# Minibinder design against a Rhizobium RelE/ParE family toxin

The target was a toxin-antitoxin system toxin of the RelE/ParE family from Rhizobium.

Target sequence: MKFVFLPEAEDDIERLYGFLIGQANPLAAQKAMLAIDEGIQMLLENPHIGIRMEDRPHYRQLFVPFGRSAYVLRYRLDEETDRLVVVRVWHGRENRI

Starting binder sequence: SRSFRILKQAMADVLMEELGMSKEEAERKTEESIKGAKDEEEARKKLRKAKREVEKYVEELNQ

The predicted pose of the binder on its target:
Amino acid sequence: MKFVFLPEAEDDIERLYGFLIGQANPLAAQKAMLAIDEGIQMLLENPHIGIRMEDRPHYRQLFVPFGRSAYVLRYRLDEETDRLVVVRVWHGRENRI
Amino acid sequence: SRSFRILKQAMADVLMEELGMSKEEAERKTEESIKGAKDEEEARKKLRKAKREVEKYVEELNQ
Repeated sequence: MKFVFLPEAEDDIERLYGFLIGQANPLAAQKAMLAIDEGIQMLLENPHIGIRMEDRPHYRQLFVPFGRSAYVLRYRLDEETDRLVVVRVWHGRENRI
Repeated sequence: SRSFRILKQAMADVLMEELGMSKEEAERKTEESIKGAKDEEEARKKLRKAKREVEKYVEELNQ
């Protein structure tokens, strides 16, 4: 199985990284990006472990623990192309839509 | 991709922080770890493997 970040998820990654760098916390920034990548690896190995979204058919969310909160990976499975499609990435304190 | 460039920066920072490498050496080592990857997904797998090897090495040093 391969994965892809949609453009909006790429924007999310840059926003999350930039936020931590802007707080002068580069150690947290590096750990956050590595944690998100580990979450992607978990999904590639076990794509159904995310929580199904009630109001969005075919979408799931994986919560990746980070400090006292989590990063949230919103994704869907494209079984016809055998791809994990990451559509959004949020920090657990963000307003998710 | 932008997220992959950020991930490489994160890996280089781990090498600097955990192993005391200079920025230049850490960046070179990061590029060496992904050498030969045919695409970005293979390069990510190589980075994950390299990160685990560094973590194991650091853990062994603390014993």

All structures and binding changes described here were predicted by computation, not observed in experiments.

## Helices 1 and 3

The first variant combined Leu7 to Met with Glu55 to Ser, and with both in place, predicted binding was stronger than for the starting binder. The starting binder had no reliable placement on the target, whereas Met7, in binder helix 1, now rested against target Asp37, and Ser55, in helix 3, hydrogen-bonded to target Gln30. Neither substitution could be credited alone, and the variant became the working design.

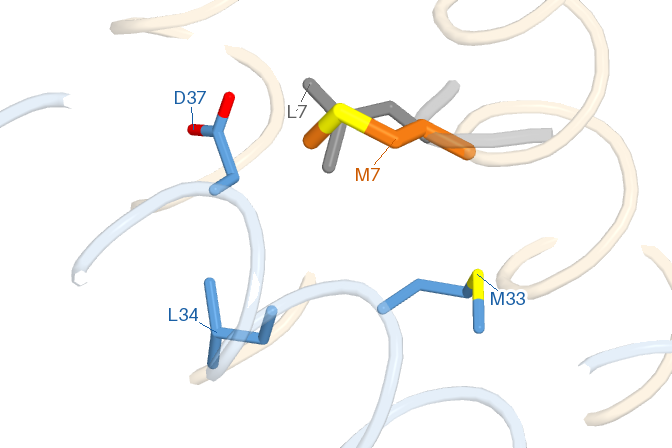
Leu7 to Met near target Met33, Leu34 and Asp37, with the old side chain gray, the new one orange and the target's residues blue. These views use one predicted model apiece and draw its polar contacts as dashes; the text counts only contacts that most of the models share.

For Glu41 to Leu, the computation gave much weaker binding. Binder Glu41, in helix 3, had formed a salt bridge with target Lys2. Leucine had no charge to offer the lysine, which probably explained why the model could no longer place the binder with confidence.

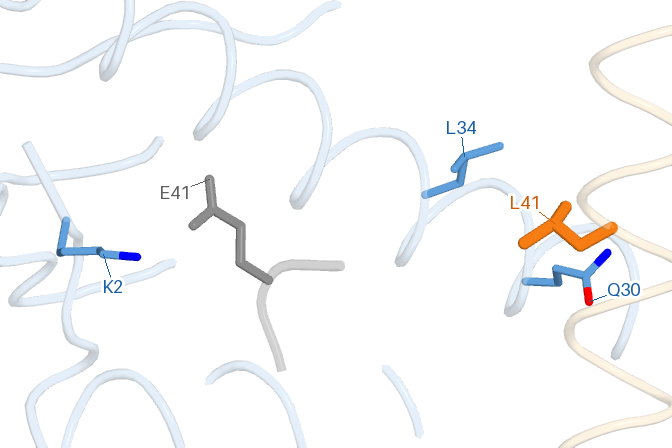
Glu41 to Leu, laid onto the working design's pose, with target Lys2, Gln30 and Leu34.

## The middle of helix 1

Relative to the working design, Ala10 to Arg made the predicted interaction far weaker. The binder's small alanine had sat against target Tyr17 and Gln30. A long, charged arginine probably did not fit there, and no dependable binding mode emerged.

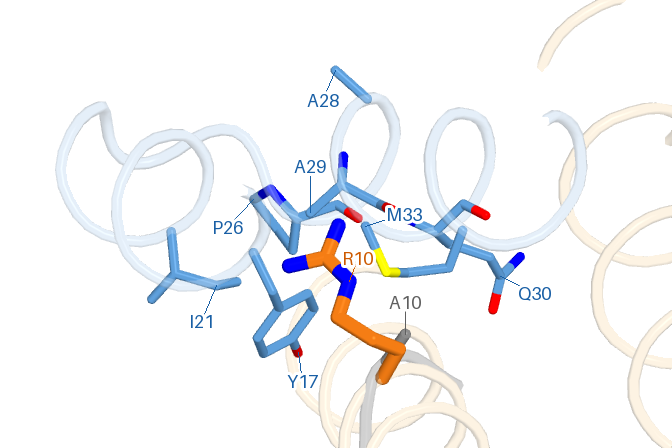
Ala10 to Arg, superimposed on the working design's pose, among target residues including Tyr17, Ile21, Gln30 and Met33.

The binder bearing Ile6 to Glu was predicted to stick to the target less well than the working design. Ile6 had nestled among target Ile13, Glu14, Tyr17 and Met33. The variant's placement was uncertain, plausibly because glutamate brought a negative charge into a largely hydrophobic patch beside another acid.

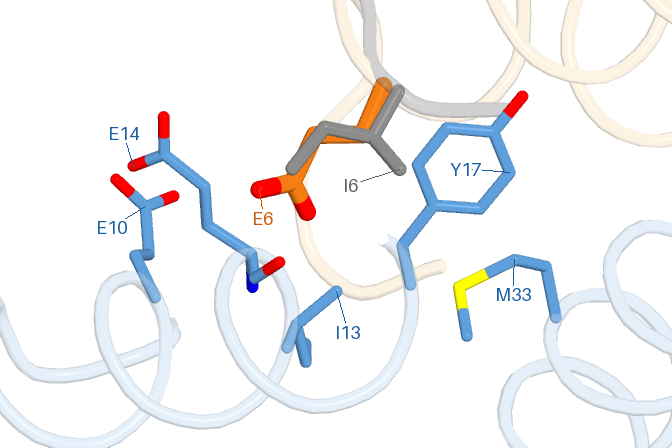
Ile6 to Glu, overlaid on the working design's pose, with target Glu10, Ile13, Glu14, Tyr17 and Met33.

## Positions facing target Pro26 to Asp37

With Met7 to Asn and Glu18 to Tyr, modelled binding weakened sharply. Binder Met7 had lain against target Asp37, while Glu18 had only grazed target Pro26. The variant had no well-defined bound position. Lost methionine packing was a possible cause, but the bulky tyrosine could also have contributed.

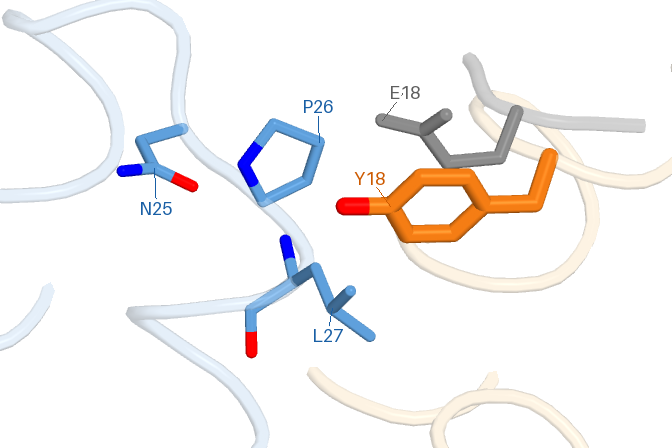
Glu18 to Tyr, laid onto the working design's pose, beside target Asn25, Pro26 and Leu27.

With Val54 to Ile in place, predicted binding was about the same as for the working design. Val54, in binder helix 3, had only brushed target Gln30, and isoleucine made no consistent target contact. The position seemed peripheral, and valine was kept.

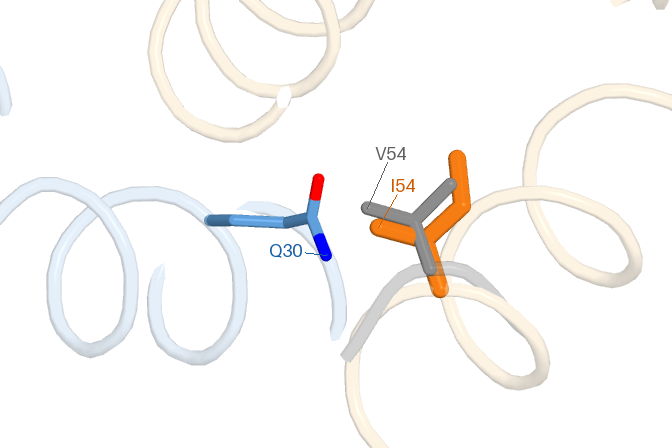
Val54 to Ile near target Gln30.

Much weaker binding was computed for Val58 to Glu. Binder Val58 had made only glancing contact with target Leu27, too little to explain why the variant lacked a reliable placement. A charge beside that hydrophobic leucine may have been unfavorable.

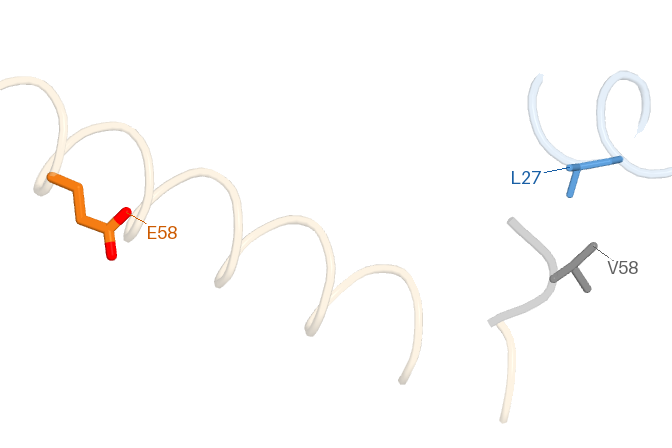
Val58 to Glu, superimposed on the working design's pose, next to target Leu27.

## The N-terminal part of helix 1

Together, Arg2 to Ala and Gln9 to Glu made the predicted interaction far weaker than the working design's. Binder Arg2 had formed salt bridges with target Glu10, Asp11 and Glu14, leaned against Glu10 and hydrogen-bonded to the backbone of Pro7. Binder Gln9 had rested on target Tyr17. Removing a positive charge and adding a negative one probably suited this acidic region poorly, and the complex became uncertain, though the effects could not be separated.

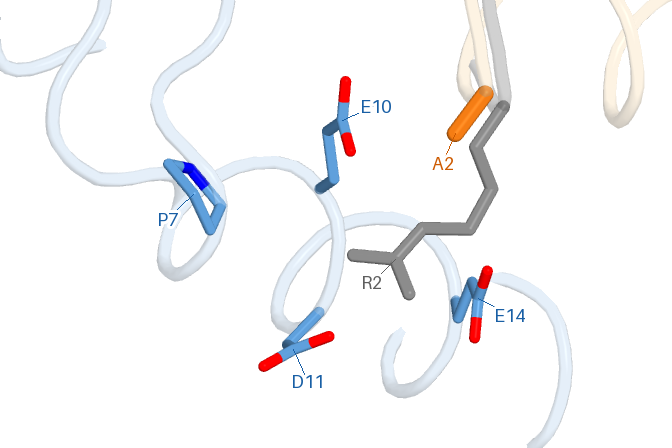
Arg2 to Ala with target Pro7, Glu10, Asp11 and Glu14.

## The C-terminal half of helix 3

The binder bearing Arg52 to His and Glu59 to Asp was expected to stick better than the working design. Arg52 had formed a salt bridge with target Glu38, whereas His52 hydrogen-bonded to it and also packed against target Leu34. Asp59 preserved the salt bridge to target Lys31, and binder Val58 now settled onto target Leu27. The shorter side chains may have let the helix sit closer. Both substitutions entered the working design, their individual shares unknown.

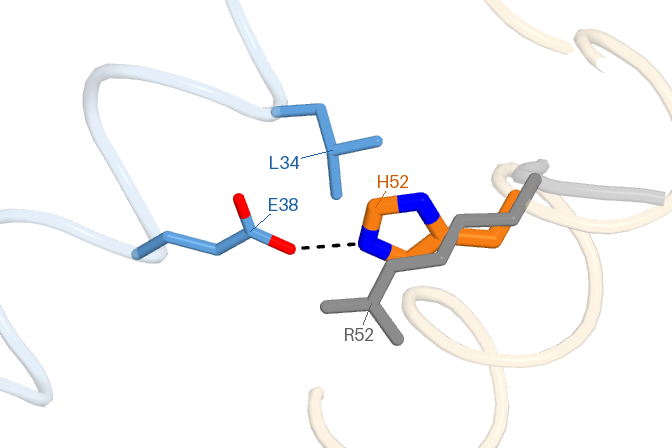
Arg52 to His beside target Leu34 and Glu38.

## The hydrophobic face of helix 1

With Met7 to Ile, predicted binding weakened greatly. Binder Met7 had packed against target Asp37, and with isoleucine the model found no convincing arrangement. Hydrophobicity alone was apparently insufficient, and methionine's flexible, unbranched shape may have mattered.

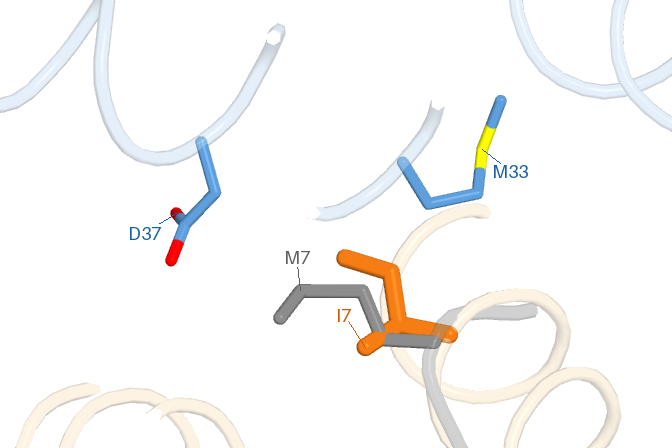
Met7 to Ile near target Met33 and Asp37.

With Ile6 to Val in place, computed binding roughly matched that of the working design. Valine lost the contact with target Glu14 but still reached Ile13, Tyr17 and Met33, suggesting that these hydrophobic contacts were the important ones. The working design kept Ile6.

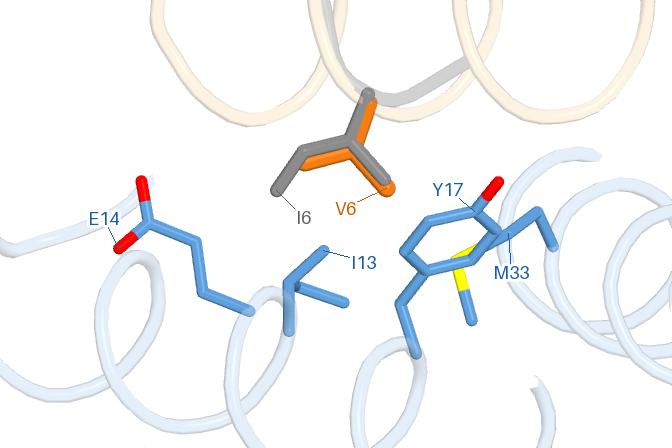
Ile6 to Val among target Ile13, Glu14, Tyr17 and Met33.

## Charged side chains on helices 1 and 3

For Glu41 to Val, the model predicted much weaker binding. Like leucine before it, valine could not form the salt bridge to target Lys2 and left the binder's position unresolved. Both results pointed to a need for the negative charge, although no polar replacement was tried.

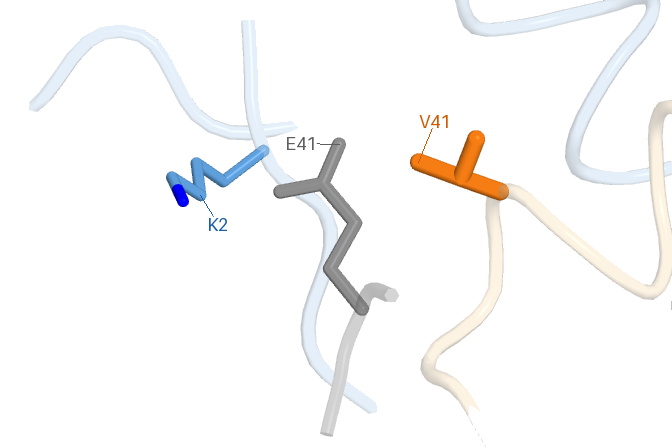
Glu41 to Val, overlaid on the working design's pose, near target Lys2.

Relative to the working design, Arg2 to Glu with Arg48 to Ala made the modelled interaction far weaker. The first substitution reversed the charge facing target Glu10, Asp11 and Glu14. The second removed a side chain that had lain along target Leu34, Asp37 and Gln41 and formed a salt bridge with Asp37. Either could have cost the binder its defined placement.

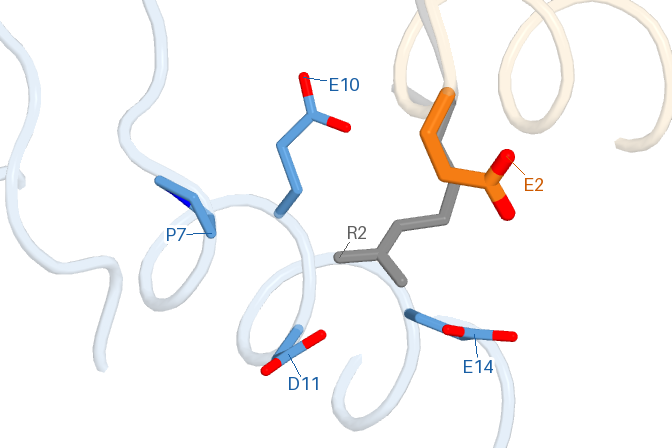
Arg2 to Glu, laid onto the working design's pose, with target Pro7, Glu10, Asp11 and Glu14.

The binder bearing Arg2 to Gln alone was predicted to hold the target less well than the working design. Glutamine could donate hydrogen bonds but could not replace arginine's salt bridges, and the bound arrangement was again uncertain. This isolated substitution suggested that polarity without arginine's charge and reach was not enough.

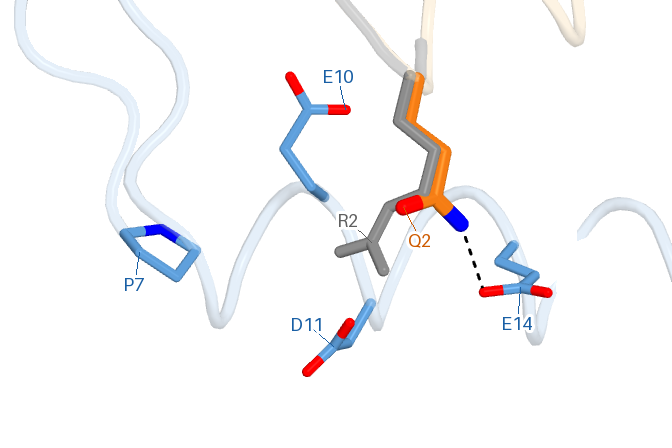
Arg2 to Gln facing target Pro7, Glu10, Asp11 and Glu14.

## Helix 3 opposite target Gln30

With Lys51 to Met, predicted binding improved greatly. Binder Lys51 had packed against target Gln30 and shared a backbone hydrogen bond with it. Methionine kept both interactions and also reached target Leu34, where an uncharged, hydrophobic side chain was probably the better partner. Met51 joined the working design.

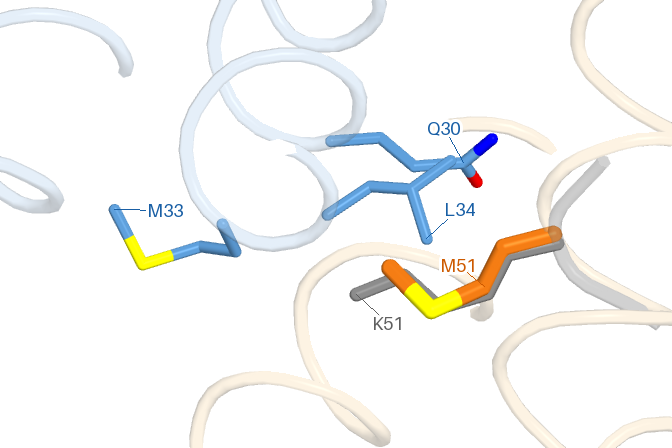
Lys51 to Met with target Gln30, Met33 and Leu34.

With Met51 to Gln and Ser55 to Tyr in place, computed binding was far weaker than for the working design. Gln51 still touched target Gln30 but lost the backbone hydrogen bond and the Leu34 contact. Tyr55 lay against target Lys31 instead of hydrogen-bonding to Gln30. Elsewhere, binder Ala10 gained a backbone hydrogen bond to target Tyr17, but Glu41 lost its salt bridge to target Lys2, and Arg48 its packing against target Asp37. These distant changes suggested that the pair had shifted the binder.

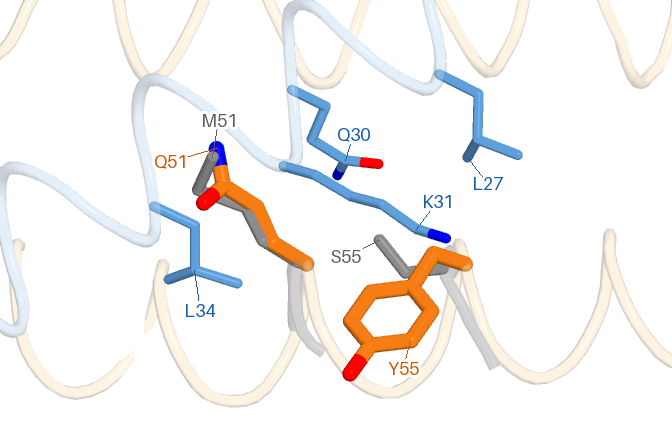
Met51 to Gln and Ser55 to Tyr with target Leu27, Gln30, Lys31 and Leu34.

## The whole interface

The best design carried Leu7 to Met, Lys51 to Met, Arg52 to His, Glu55 to Ser and Glu59 to Asp. It had a confidently modelled interface and was predicted to bind far better than the starting binder.

Final binder sequence: SRSFRIMKQAMADVLMEELGMSKEEAERKTEESIKGAKDEEEARKKLRKAMHEVSKYVDELNQ

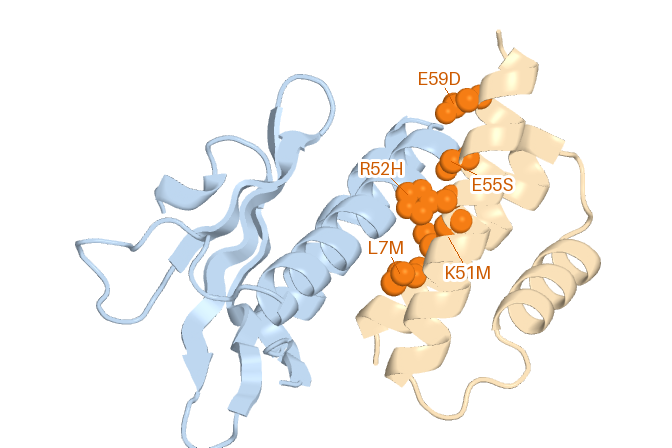
The final complex, with the target pale blue, the binder pale orange and the side chains that differ from the start as orange spheres.

On binder helix 1, the predictions favored Arg2 facing target Glu10, Asp11 and Glu14, and isoleucine or valine at position 6 against target Ile13, Tyr17 and Met33. They also favored a flexible Met7 beside target Asp37 and a small Ala10 against target Tyr17 and Gln30.

On helix 3, they favored an acidic Glu41 for target Lys2, a hydrophobic Met51 reaching target Leu34, and a nonpolar Val58 by target Leu27. Support was less direct for residues changed only in pairs: charged Arg48 and Asp59 opposite target Asp37 and Lys31, and hydrogen-bonding His52 and Ser55 opposite target Glu38 and Gln30.

The predictions argued against removing the charge at binder position 2 or 41, placing an acid at 6 or 58, branching the side chain at 7, or putting a large, charged residue at 10.